# Nanobody mutations against a Bet v I/Major latex protein domain-containing protein

The target was a Bet v I/Major latex protein domain-containing protein from asterids.

Target sequence: MFGRLCEEIEIKVAANEAWKIFGALELGHLAFQQLSDIIHKMEVLEGDGGAGTVIKLSLPGNTYCKEILKVVDQEKRVKIAELIEGGFLDMGFTFYQVRIEVIENAKDENSCTVKFTIEYEVKEDAAANASLVSIRPYVTMMNVGVDYLAKNKNK

Starting nanobody, numbered sequentially along the chain: EVQLVESGGGLVQAGDSLRLSCTASGRTGSIFLMAWFRQAPGKEREFVSVIQWYTRRTDYADSVRGRFSISADSAKNTVYLQMNSLKPEDTAVYYCAVSRILEKNPEYTVELFDHWGQGTQVTVSS

A model of the two together, with the target as the first chain:
Amino acid sequence: MFGRLCEEIEIKVAANEAWKIFGALELGHLAFQQLSDIIHKMEVLEGDGGAGTVIKLSLPGNTYCKEILKVVDQEKRVKIAELIEGGFLDMGFTFYQVRIEVIENAKDENSCTVKFTIEYEVKEDAAANASLVSIRPYVTMMNVGVDYLAKNKNK
Amino acid sequence: EVQLVESGGGLVQAGDSLRLSCTASGRTGSIFLMAWFRQAPGKEREFVSVIQWYTRRTDYADSVRGRFSISADSAKNTVYLQMNSLKPEDTAVYYCAVSRILEKNPEYTVELFDHWGQGTQVTVSS
């Protein structure tokens, strides 16, 4: 069974300025405190934020997951983090990823849309576990990034 | 990998100030914390101060709070430790350290840090 969850917001910041935060490891660092009830520890095992970066997240119940940044495309302003170990993969999911996109507003160069998309596939015999997928942690990251950009506007 | 180079140590008198520097090079893009530790003769390495690289949040050991100040220069990948009102008890080798780990309520122990500099000696005479 395939599933998709999406949230987006239009912001009054040019796409290239928004991408400096939404495309960087810095976003996770800035949001860590607000997410610390569901992510107890964050560790970069490999990489510096580009494609191939591996991040380990310690989760409630003494569990963990690992994700890889399989895409960090500076021109298209797309970042994709795919789950490669633990987490939902231990719960009958065969695929789980989050895509972050910063999309130019063709009619207003001083605004853009930031979009977070979860995409997953779960085995039919575990399909009930799809209800555990939540966009809320990514909405938190989105809001942190927006608040940062509002405080640090570059005119 | 990451390389850390400390400087600024020396011999001073009680009440004096010193400023230590630590410059990181190599694979620095995943560093979340930069910290100072110190080790006096016959003692274990102890936490002095830390800065969270992106948020600029800082923390200090109680023995140095109010006297020492940590800061960073992102353009130079450098962290500084300003040490004011130095006491003979501050005599130690000072080590720069970095970590790629964030925890909610961290205890800044040696185990949290995965790369270390060679250390710089600070000696405070009475």

All structures and binding effects described here were computed rather than measured, and may be mistaken.

## Step 1: F32L

F32L, in CDR1, was predicted to destabilize the complex greatly. Binder Phe32 had rested against target His29, Met42 and Val44, bridging a helix and a strand. No reliable pose was obtained with leucine, whose smaller, nonaromatic side chain may have been unable to span that surface. The starting design remained the incumbent.

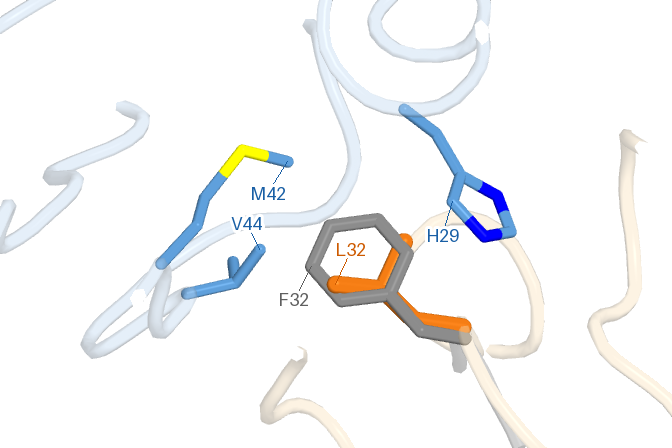
F32L is shown with the old side chain in gray, the new one in orange, and target His29, Met42 and Val44 in blue. In every panel, a dashed line is a polar contact in that particular model; the text counts only contacts that most of the models share.

## Step 2: R100E

The CDR3 mutant R100E was predicted to bind much more weakly and was discarded. Binder Arg100 had formed a backbone-to-backbone hydrogen bond with target Val44, and the mutant could not be placed with confidence. Glutamate can make the same bond, so that contact did not explain the result. Repulsion from the acidic target strand, which carries Glu43 and Glu46, was one possibility.

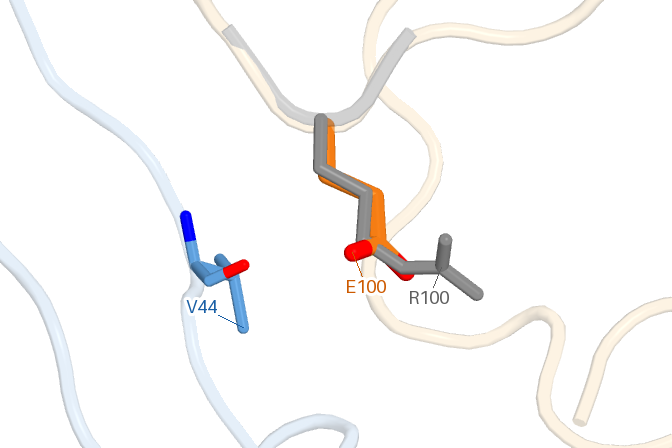
R100E is shown beside target Val44.

## Step 3: L102T

L102T was far inferior to the incumbent by the score and was not kept. In CDR3, binder Leu102 had packed against target His29 and Phe32 while its backbone paired with that of target Met42. The threonine variant yielded no dependable pose. A short, partly polar side chain probably could not replace the nonpolar contact that leucine made with the target helix.

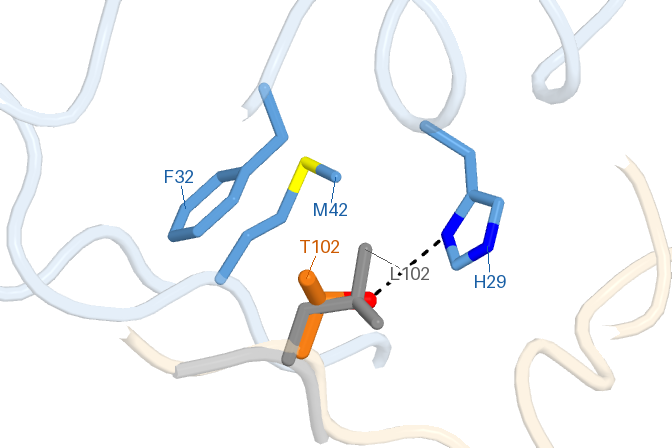
L102T is shown with target His29, Phe32 and Met42.

## Step 4: G29R

With G29R in CDR1, the nanobody was predicted to bind more tightly, and this design became the incumbent. Binder Gly29 had only grazed target Leu25 and Asp48, whereas Arg29 packed against Asp48 and hydrogen-bonded to it through its own backbone. Further hydrogen bonds appeared from binder Arg27 to the target Gly47 backbone, from the binder Ser30 backbone to target Asp48, and from binder Arg57 to target Gln33. Replacing a flexible glycine may have settled CDR1 against this acidic loop, although Arg29 formed no salt bridge with it.

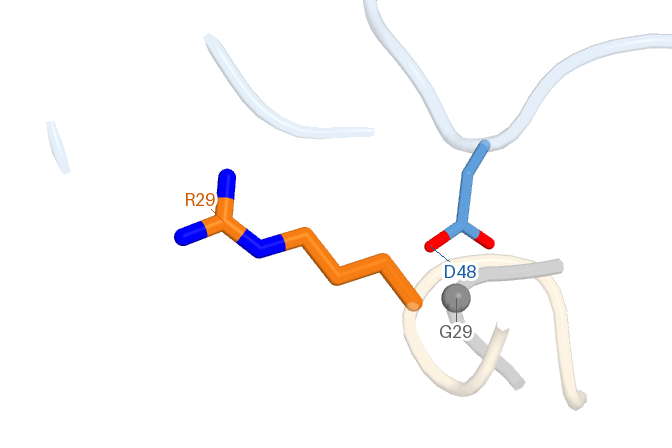
G29R is shown next to target Asp48.

## Step 5: Y54V

The CDR2 mutation Y54V was predicted to stabilize the complex and was carried forward with G29R. Binder Tyr54 had lain against target Glu26 and His29. Valine preserved those contacts and also reached target Leu30, which binder Thr55 ceased to touch. A compact nonpolar side chain appeared to suit this face of the helix better than the large phenolic ring.

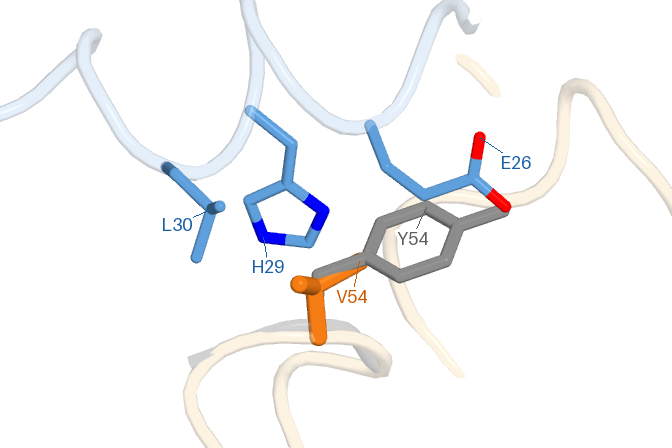
Y54V is shown against target Glu26, His29 and Leu30.

## Step 6: G26S, F32Y and I101T

Together, G26S, F32Y and I101T were inferior by the score, and none was retained. In CDR1, binder Ser26 made no steady contact where glycine had brushed target Asp48, and binder Tyr32 kept target His29 and Val44 but lost Met42. In CDR3, Thr101 packed against target Lys41 and Glu43 as isoleucine had. Binder Arg27 and Thr28 also lost hydrogen bonds to the target Gly47–Asp48 loop. A loosened CDR1 may have contributed, but the mutations could not be judged separately.

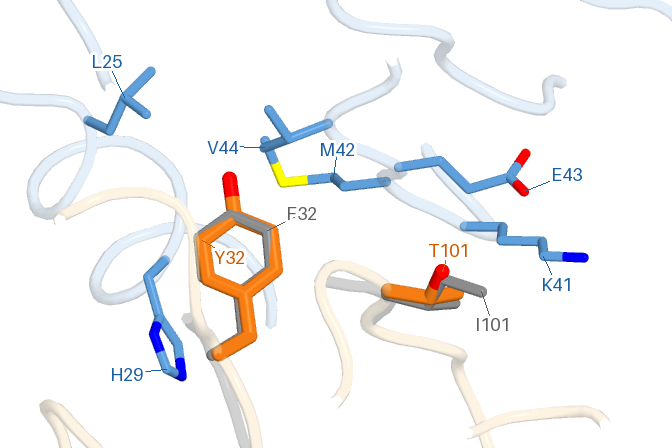
F32Y and I101T are shown with target Leu25, His29, Lys41, Met42, Glu43 and Val44.

## Step 7: F32Y, V54I and E103R

Much weaker binding was predicted for the combination of F32Y, V54I and E103R, which was dropped. In the incumbent, binder Phe32 had touched target His29, Met42 and Val44, binder Val54 the target helix, and binder Glu103 target Lys41. The mutant had no trustworthy pose. Added bulk at positions 32 and 54, or a positive charge facing Lys41, could each have been responsible.

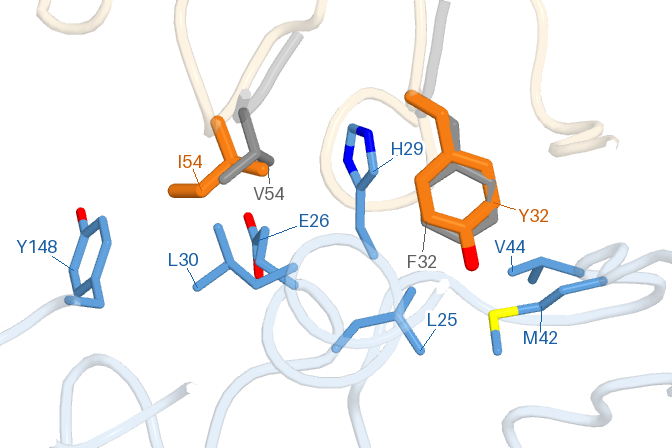
V54I and F32Y are shown with target Leu25, Glu26, His29, Leu30, Met42, Val44 and Tyr148.

## Step 8: Q52D, R57K and K104V

The design carrying Q52D, R57K and K104V was superior by the score and replaced the incumbent. In CDR2, binder Gln52 had scarcely reached target His29, but Asp52 packed against it and formed a hydrogen bond, a natural pairing of carboxylate and imidazole. Binder Lys57 lost the bond that arginine had made to target Gln33.

In CDR3, Val104 kept the lysine's contact with target Ser36 and its backbone bond to target His40, and added packing against target Phe32 and His40. Binder Ser30 also gained a hydrogen bond to the target Gly47 backbone. This step alone could not apportion the gain.

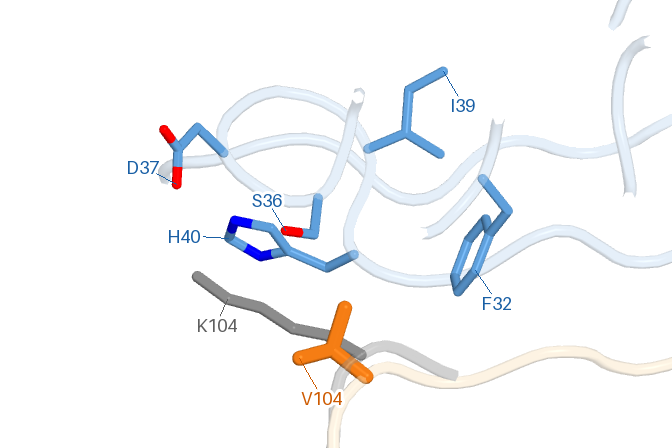
K104V is shown with target Phe32, Ser36, Asp37, Ile39 and His40.

## Step 9: R27Y, V54M and V104E

Introducing R27Y, V54M and V104E was predicted to destabilize the complex, so the incumbent stood. Binder Tyr27 still touched target Asp48 but lacked the arginine's packing with Glu46 and its bond to the Gly47 backbone, and binder Ser30 also lost contacts with that loop. Binder Glu104 retained only the backbone bond to target His40. These losses apparently outweighed the extension of binder Met54 to target Tyr148 and a new salt bridge between binder Arg29 and target Glu26.

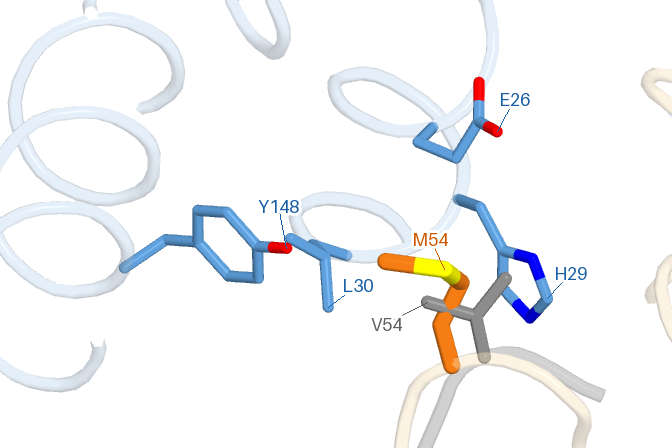
V54M is shown with target Glu26, His29, Leu30 and Tyr148.

## Step 10: R100P

R100P was predicted to bind more weakly than the incumbent and was set aside. The backbone hydrogen bond to target Val44 survived, consistent with the binder supplying the carbonyl, since proline has no amide hydrogen. However, binder Thr28 and Ser30 lost hydrogen bonds to the target Gly47–Asp48 loop. Taken with R100E, this suggested that the arginine side chain mattered indirectly, perhaps through its charge or by supporting CDR1.

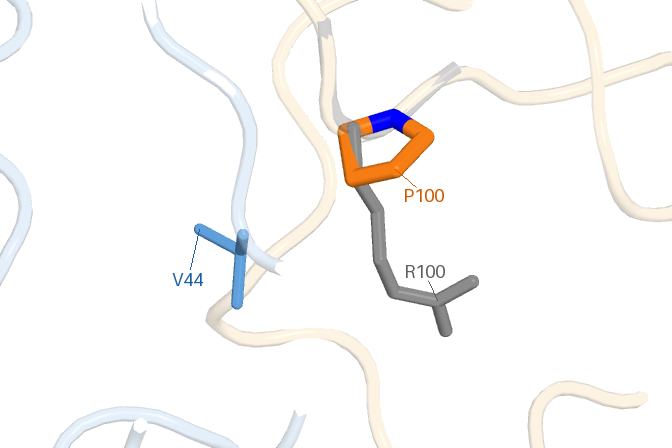
R100P is shown beside target Val44.

## Step 11: I101D

A large loss of predicted stability followed I101D, and the mutation was rejected. Like isoleucine, binder Asp101 lay against target Lys41 and Glu43, but it brought a negative charge close to Glu43. The bond from binder Ser30 to the target Gly47 backbone also disappeared. Charge repulsion and reduced nonpolar surface probably outweighed any attraction to Lys41.

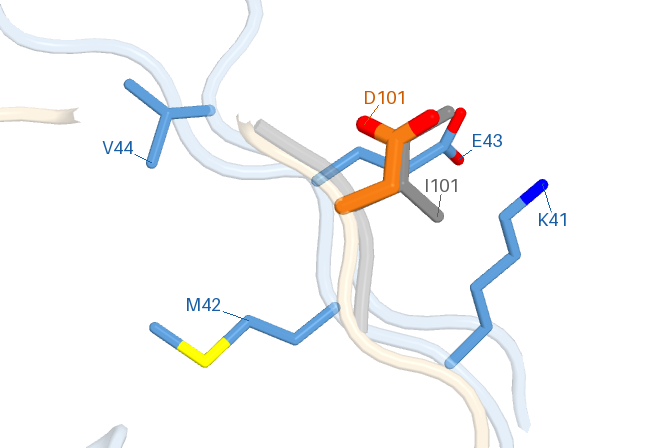
I101D is shown with target Lys41, Met42, Glu43 and Val44.

## Step 12: I101N

By the score, I101N was inferior to the incumbent, which was retained. Binder Asn101 touched the same target residues as isoleucine, Lys41 and Glu43, so the contacts alone did not explain the decline. The neutral amide cost less than aspartate had, suggesting that charge was only part of the earlier penalty. Isoleucine may have better covered the aliphatic stems of these target side chains and favored an extended backbone.

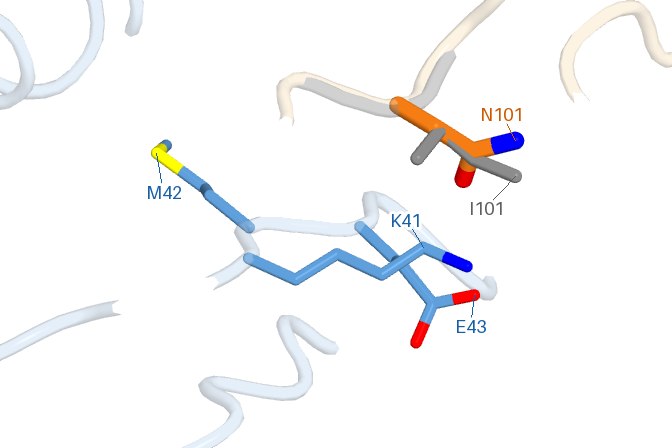
I101N is shown with target Lys41, Met42 and Glu43.

## Step 13: R29G, F32L and V104K

The triple mutant R29G, F32L and V104K was predicted to bind far more weakly and was not pursued. Binder Gly29 again only skimmed target Leu25 and Asp48, while binder Arg27 and Thr28 lost their bonds to the target Gly47–Asp48 loop. Binder Leu32 reached target His29 but neither Met42 nor Val44, and binder Lys104 gave up packing against target Phe32 and His40. The result agreed with the earlier single-mutation preferences for Arg29 and Phe32 in the binder.

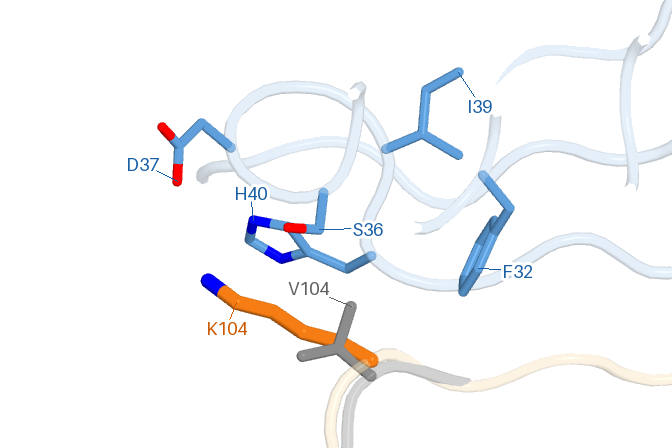
V104K is shown with target Phe32, Ser36, Asp37, Ile39 and His40.

## Step 14: L102F

L102F was predicted to destabilize the complex severely, and leucine was kept. Binder Phe102 maintained contact with target His29 and Phe32 and the backbone bond to Met42, but no longer packed against Met42 as leucine did in the incumbent. Binder Ser30 also lost contacts with target Gly47 and Asp48. Because both a smaller polar residue and a larger aromatic one fared poorly, this site appeared to select for shape as well as hydrophobicity.

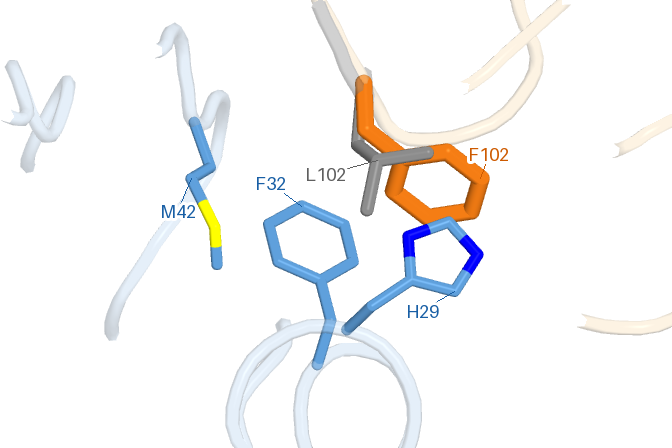
L102F is shown with target His29, Phe32 and Met42.

## Step 15: V104K

On its own, V104K left predicted binding essentially unchanged, and the incumbent kept valine. Binder Lys104 preserved the contact with target Ser36 and the backbone bond to His40, but lost packing against target Phe32 and His40. The salt bridge from binder Glu103 to target Lys41 was also absent. These contacts therefore seemed to contribute little on balance. The gain in step 8 more likely arose in CDR2, and the loss in step 13 in CDR1.

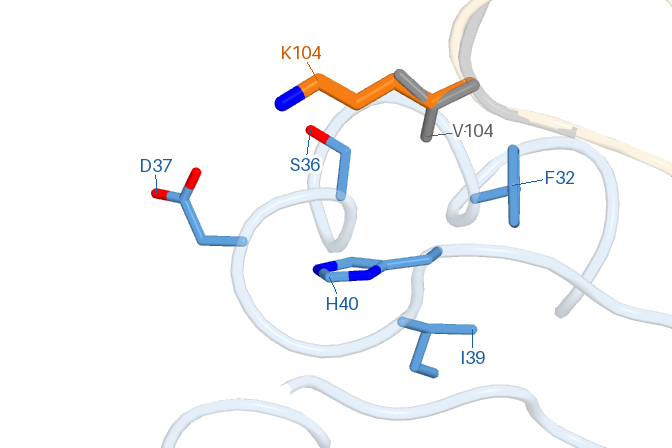
The single mutation V104K is shown with target Phe32, Ser36, Asp37, Ile39 and His40.

## Step 16: F32W

The F32W variant was predicted to bind more weakly and was not adopted. Binder Trp32 kept target His29 and Val44 and reached Leu25, but lost Met42, and binder Asp52 no longer packed against target His29. The larger indole may have fitted poorly between helix and strand. Wherever a pose was available, leucine, tyrosine and tryptophan all lacked the Met42 contact made by phenylalanine.

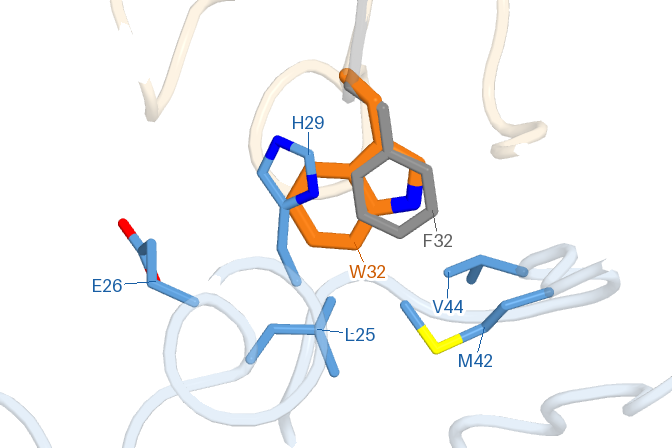
F32W is shown with target Leu25, Glu26, His29, Met42 and Val44.

## Final design and the target's preferences

The best design was that of step 8, carrying G29R, Q52D, Y54V, R57K and K104V. It was far superior to the starting nanobody by the score, and its interface was modelled with confidence.

Final sequence: EVQLVESGGGLVQAGDSLRLSCTASGRTRSIFLMAWFRQAPGKEREFVSVIDWVTRKTDYADSVRGRFSISADSAKNTVYLQMNSLKPEDTAVYYCAVSRILEVNPEYTVELFDHWGQGTQVTVSS

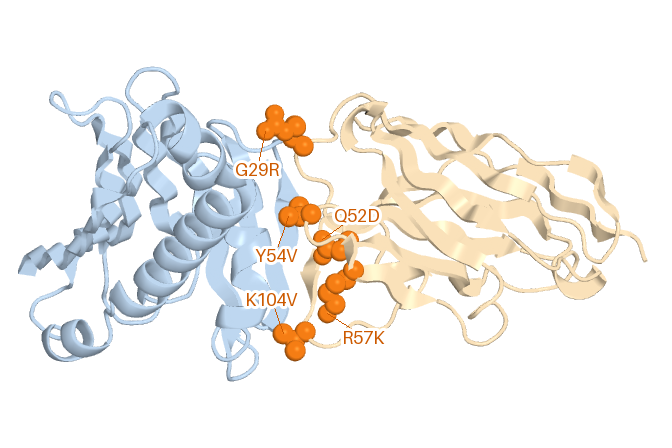
The final complex is shown with the target in pale blue, the binder in pale orange, and side chains that differ from the start as orange spheres.

The predictions favored a closely fitted nonpolar center, with binder Phe32 against target His29, Met42 and Val44, and binder Leu102 against target His29, Phe32 and Met42. Both smaller and larger replacements were disfavored at each position. Alongside them, CDR3 made backbone bonds to target His40, Met42 and Val44. It favored arginine at position 100 and nonpolar isoleucine at 101, whereas position 104 accepted valine or lysine.

At the edges, the predictions favored arginine over glycine at binder position 29, with residues 27 to 30 hydrogen-bonded to the target Gly47–Asp48 loop, and compact valine over tyrosine at position 54. Binder Asp52 was a plausible partner for target His29, although it was never tested alone. The changes to avoid were reshaping binder Phe32 or Leu102, placing acidic residues at 100 or 101, introducing proline at 100 or a polar amide at 101, and loosening the hold of CDR1 on the target loop.